The target was CTP synthetase from Halobacteria.

Target sequence: MTVLITGPDEDGLGDALTDLGIDLVRLNGVATRDSIVDAGIDSADTLVLTDMDDASIIPVAREENPEVRIVTYSRDSLPEYARGQTDLAVDPALLTADVVAEELAEQ

Starting minibinder: SPMVDLLKRRYRRFMRFFGHYRQLMLNFNAEVGGNREVEEVIAKIERLMEKFRRMYEAARTEEDLRQTVYEMSEAFQDLRNDMVALTEEIRAQ

Computed backbone of the complex, before any changes:
Amino acid sequence: MTVLITGPDEDGLGDALTDLGIDLVRLNGVATRDSIVDAGIDSADTLVLTDMDDASIIPVAREENPEVRIVTYSRDSLPEYARGQTDLAVDPALLTADVVAEELAEQ
Amino acid sequence: SPMVDLLKRRYRRFMRFFGHYRQLMLNFNAEVGGNREVEEVIAKIERLMEKFRRMYEAARTEEDLRQTVYEMSEAFQDLRNDMVALTEEIRAQ
């Protein structure tokens, strides 16, 4: 299982995924079509976003990989335009990184 | 069909997350000594879980599954917003 993560990991979901042995690719900087393609979005199982300022990448990721699981892990609300294209929008205040990571690791 | 299998996995994952939200609200309700608005959210989660289980069991086509998963996603996002607002309000008291 390969997970791409973009945005800061302040709430620890990326670290929790790594602790479970998930192959995690961390994108630095602003998420763009080129950066997610270079990171392997076409073969990734999951894309995690922690910064809703980058939510515009969600439709791009869906175009590049129609089957990718798209998860947001942020205290900010998911923008309306992304709701139909996002599989899970989770708030760290509600569910801890360990719980979310365990659920994402299960198929 | 790979897409049908994917949609079924998404359904099952949403059901587990609704279960986590239900448990979170049950724990919070106990912590605050019982609160009617929290109890109403718990009841709402239970009704959503039953509704989506029935929709899933009735689904015949890939499109039926897409619709089910889409509605689950919308409900999950709305519930997140409600739960955050409610818990913050109660804790501020």
């Amino acid at each position: 299982m390969t997970v791409l993560i973009t945005g800061p990991d302040e709430d620890g979901l990326g670290d929790a995924l790594t602790d479970l042995g998930i192959d995690l690719v961390r994108l630095n900087g602003v998420a763009t079509r080129d950066s997610i393609v270079d990171a392997g979005i076409d073969s990734a199982d999951t894309l995690v976003l922690t910064d809703m300022d980058d939510a515009s990448i969600i439709p791009v990721a869906r175009e590049e990989n129609p089957e990718v699981r798209i998860v947001t892990y942020s205290r900010d609300s998911l923008p309306e335009y992304a709701r139909g294209q996002t599989d899970l929008a989770v708030d760290p205040a509600l569910l801890t990184a360990d719980v979310v990571a365990e659920e994402l690791a299960e198929q | 069909s790979p897409m049908v299998d994917l949609l079924k996995r998404r359904y099952r994952r949403f059901m587990r997350f609704f279960g986590h939200y239900r448990q979170l609200m049950l724990n919070f309700n106990a912590e605050v000594g019982g609160n009617r608005e929290v109890e109403e959210v718990i009841a709402k989660i239970e009704r959503l879980m039953e509704k989506f289980r029935r929709m899933y069991e009735a689904a015949r086509t890939e499109e039926d599954l897409r619709q089910t998963v889409y509605e689950m996603s919308e409900a999950f996002q709305d519930l997140r917003n409600d739960m955050v607002a409610l818990t913050e309000e109660i804790r501020a008291q």

All structures and binding changes described here were predicted by computation, not observed in experiments.

Next to the starting design, the first incumbent, the N81->M candidate was predicted to bind about equally well. On binder helix 3, N81 only grazed target S77, and methionine found no lasting partner. There seemed to be little to lose or gain, and N81 stayed.

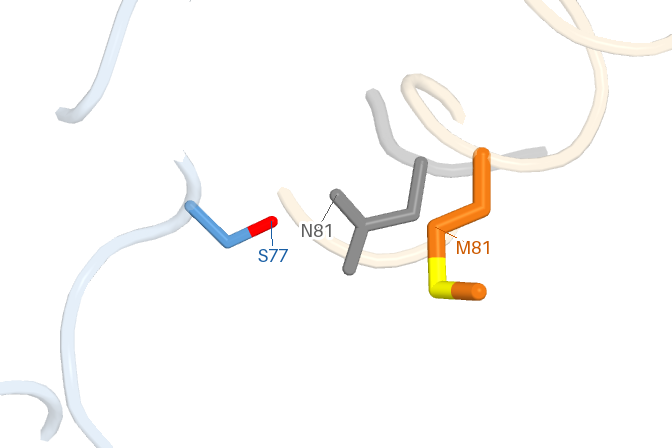
N81->M near target S77, with the old side chain in gray, the new one in orange and target residues in blue. Only one of the repeated predictions is pictured each time, with dashes for its possible hydrogen bonds; the discussion ignores those that don't recur across predictions.

Mutation F17->S, compared with the incumbent, gave far worse predicted binding. On binder helix 1, F17 lay against target L88, L95, V100 and E103, whereas the serine candidate could not be placed reliably on the target. A small polar side chain probably could not cover this largely hydrophobic patch, and F17 was retained.

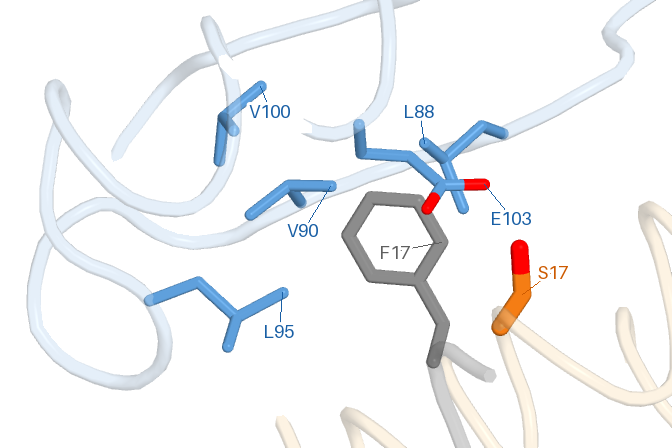
F17->S with target L88, V90, L95, V100 and E103.

For L24->F, computed binding was far higher, and this candidate became the incumbent. Both side chains reached from binder helix 1 to L94 in a target loop. The ring may have fitted that leucine better, but the unchanged partner left the size of the gain unexplained.

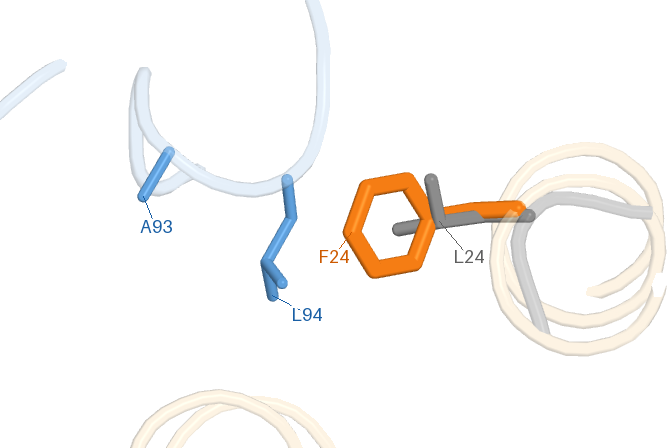
L24->F beside target A93 and L94.

Swapping in H20->M weakened predicted binding. On binder helix 1, histidine touched target L95, V99 and E103 and hydrogen-bonded to E103. Methionine still met L95 and E103 but lost V99 and the hydrogen bond, suggesting that this site rewarded polarity alongside packing. H20 stayed.

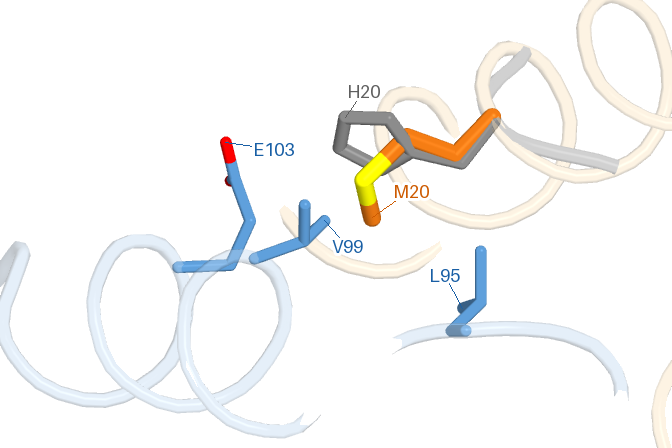
H20->M with target L95, V99 and E103.

In the R13->F candidate, modelled binding was stronger than in the incumbent. The arginine on binder helix 1 had rested against target R69 and L88, bringing like charges together. Phenylalanine kept those partners and added E103 and L104 on a target helix. Less repulsion and broader packing probably both helped, and the mutation was carried forward.

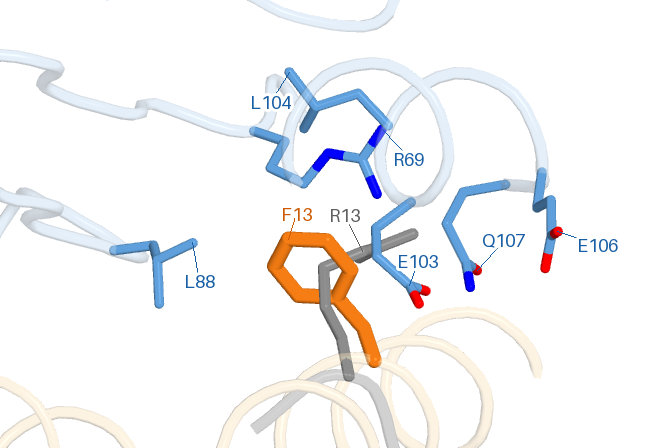
R13->F with target R69, L88, E103, L104, E106 and Q107.

Beside the incumbent, the F17->W candidate was predicted to bind far worse, and it was dropped. Tryptophan kept the partners of binder F17 and added target V90, while binder R10 stopped packing against target R69. The larger ring may have crowded the site. Together with the serine result, this suggested a need for a hydrophobic side chain of closely matched size.

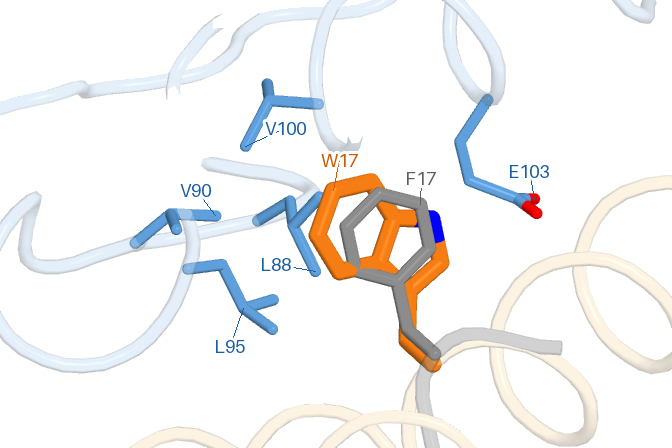
F17->W with target L88, V90, L95, V100 and E103.

Mutation R10->F, set against the incumbent, came out far worse in predicted binding. From binder helix 1, arginine formed a salt bridge with target D87, hydrogen-bonded to the backbone of target E67 and leaned on target R69. Phenylalanine preserved only the packing, and a new hydrogen bond from binder Q77 to the backbone of target T86 apparently could not compensate. The same exchange had helped at binder position 13, where there was no salt bridge to lose. R10 stayed.

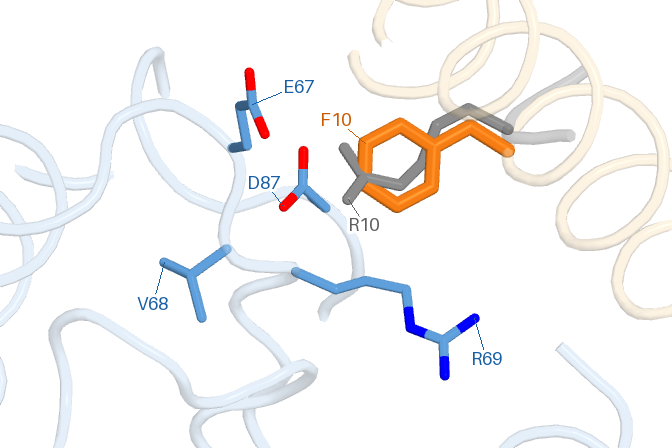
R10->F with target E67, V68, R69 and D87.

For L6->I, computed binding held roughly steady. Either isomer on binder helix 1 rested against target E67. Contacts shifted elsewhere, including a new hydrogen bond from binder R10 to the backbone of target V68, but brought no net advantage, so L6 remained.

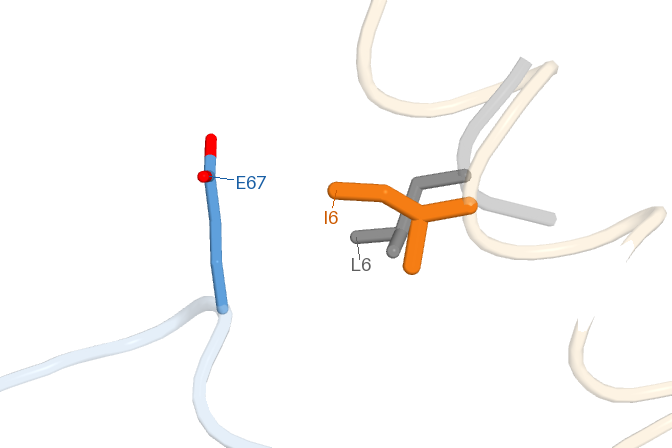
L6->I beside target E67.

Introducing V84->H left predicted affinity about the same. Valine on binder helix 3 touched target D91 and L94, while histidine hydrogen-bonded to D91 instead. Further hydrogen bonds appeared, including one from binder N81 to target S77. The polar gains may have merely offset lost packing, and V84 was kept.

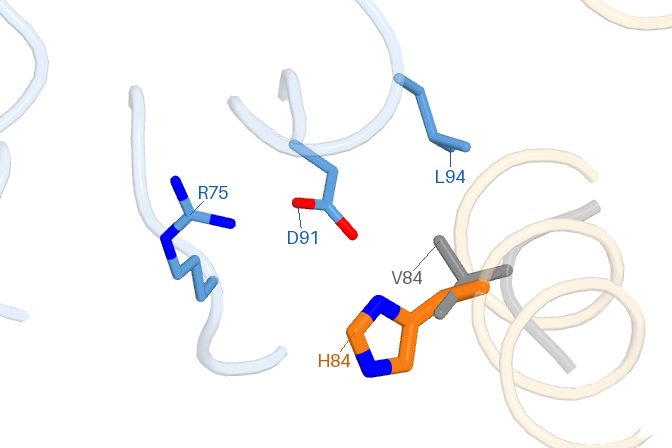
V84->H with target R75, D91 and L94.

In the E74->L candidate, the modelled association was stronger than in the incumbent, which it replaced. On binder helix 3, a salt bridge to target R83 gave way to packing against the same residue. Binder Y70 also reached target G84, and binder Q77 replaced S73 in hydrogen-bonding to the backbone of target T86. Arginine has a sizeable nonpolar stem, and covering it may have been worth more than this charge pair.

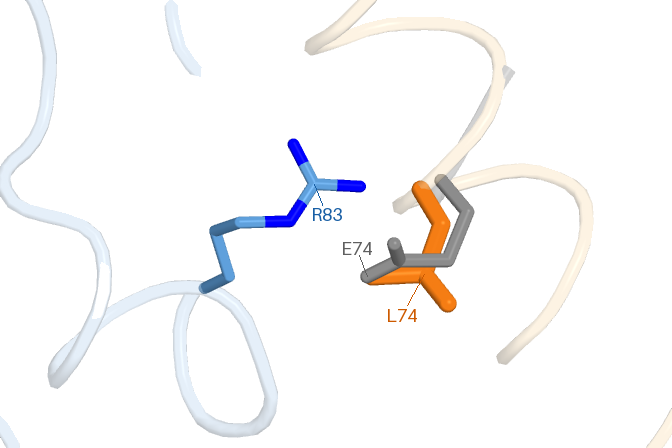
E74->L beside target R83.

Relative to the incumbent, the F76->L candidate was predicted to bind better, and it was adopted. Both residues on binder helix 3 contacted target L88. With leucine, binder S73 hydrogen-bonded to the backbone of target T86 and D87, binder F17 exchanged target V100 for V90, and binder F14 lost target L88. The smaller side chain perhaps let the helices settle more favorably.

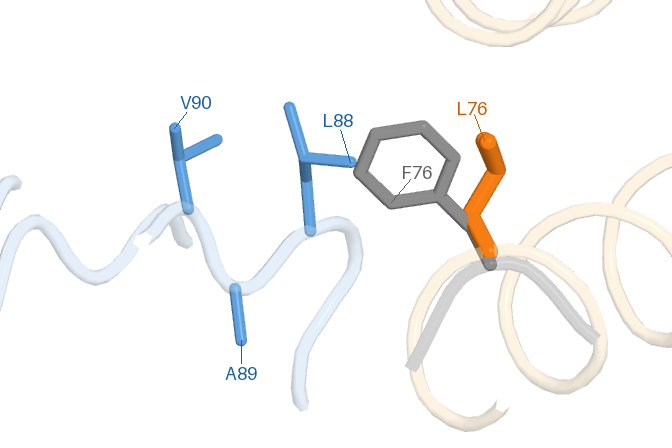
F76->L with target L88, A89 and V90.

Mutation F24->I, weighed against the incumbent, was about equivalent in computed binding, so F24 stayed. Isoleucine held target L94 and added L95, while binder Y21 lost target L94 and binder F17 lost target V90. An aromatic ring thus seemed unnecessary at binder position 24 in this background, despite its earlier advantage over leucine.

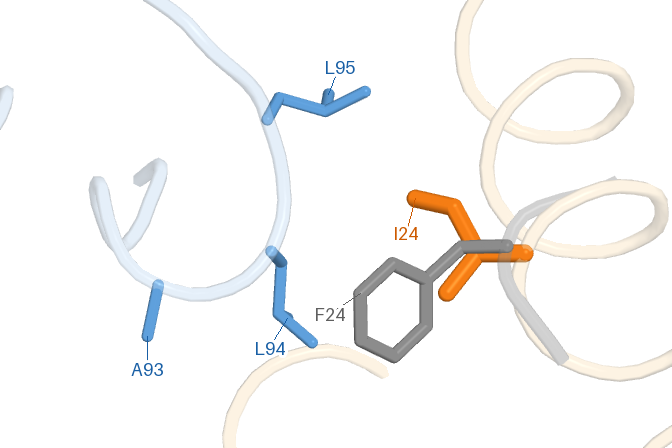
F24->I with target A93, L94 and L95.

For D5->E, predicted binding was essentially unchanged. Neither acid on binder helix 1 made sustained contact with the target, which probably explained the indifference. Binder F13 picked up target Q107 without evident benefit, and D5 remained.

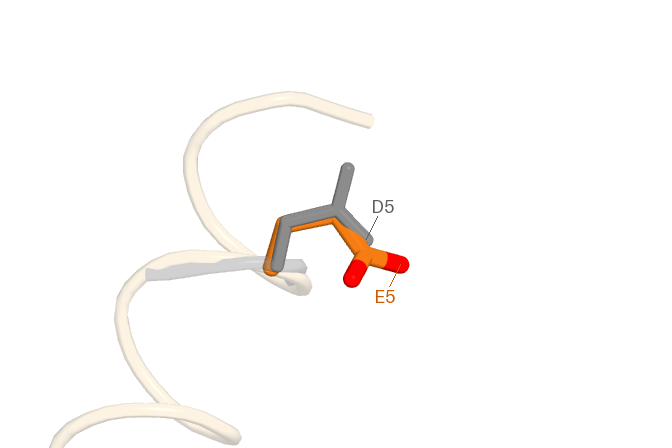
D5->E, with no target residue near enough to be drawn.

Substituting M3->Y left the design an equally good binder in the prediction. Near the start of binder helix 1, methionine lay against target E67, which tyrosine only brushed. That contact appeared to matter little, and the incumbent stood.

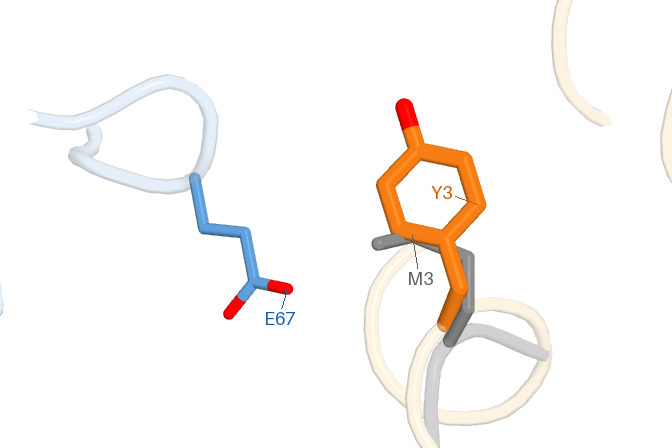
M3->Y beside target E67.

In the L6->K candidate, modelled binding was about as strong as in the incumbent. Lysine replaced packing against target E67 with a hydrogen bond to its backbone. Binder R10 lost its own bond to that backbone, along with its close charge approach to target R69. The changes seemed to cancel, and L6 was retained.

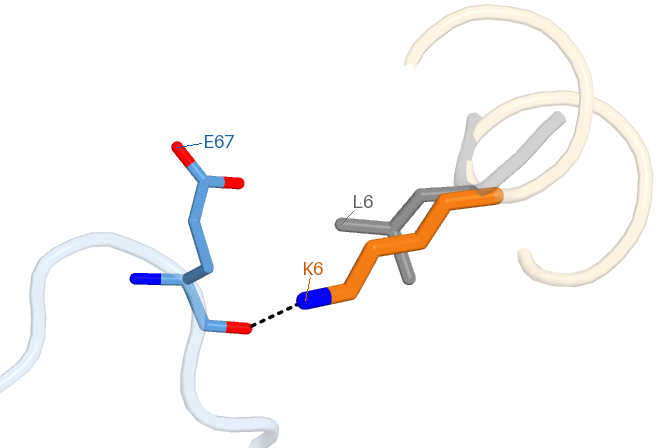
L6->K beside target E67.

Next to the incumbent, the L7->Y candidate was expected to bind about equally well. Neither side chain on binder helix 1 engaged the target consistently, so the added ring presumably had nothing to cover. The mutation was not kept.

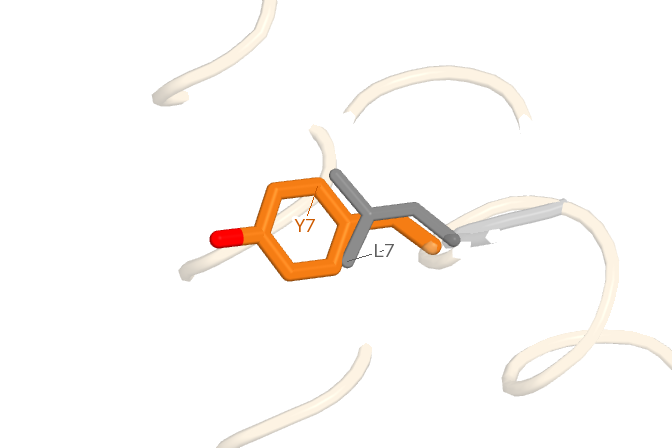
L7->Y, with no target residue close enough to appear.

The best design overall carried R13->F + L24->F + E74->L + F76->L and was predicted to bind far better than the start.

Final sequence: SPMVDLLKRRYRFFMRFFGHYRQFMLNFNAEVGGNREVEEVIAKIERLMEKFRRMYEAARTEEDLRQTVYEMSLALQDLRNDMVALTEEIRAQ

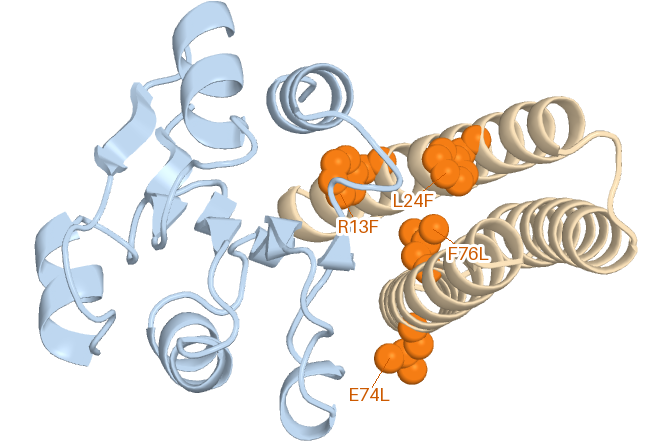
The final complex, with the target in pale blue, the binder in pale orange and side chains that differ from the start as orange spheres.

The predictions favored a binder that covered the target's hydrophobic surface around L88, V90, L94, L95 and L104 with well-fitted nonpolar side chains. On binder helix 1, that meant phenylalanine at 13 and 17, and phenylalanine or isoleucine at 24. On helix 3, it meant leucine at 76 against target L88 and leucine at 74 against target R83.

Around that surface, they favored keeping binder R10 paired with target D87 and binder H20 hydrogen-bonded to target E103. Binder R16, D78 and R80 also formed modelled salt bridges with target E103, R83 and D91, respectively, although no candidate tested them. The mutations tried at binder positions 3, 5, 6, 7, 81 and 84 made little difference. The predictions argued against a much smaller or larger residue at binder position 17, a positive charge at 13 beside target R69, and nonpolar replacements that removed the polar bonds at binder positions 10 and 20.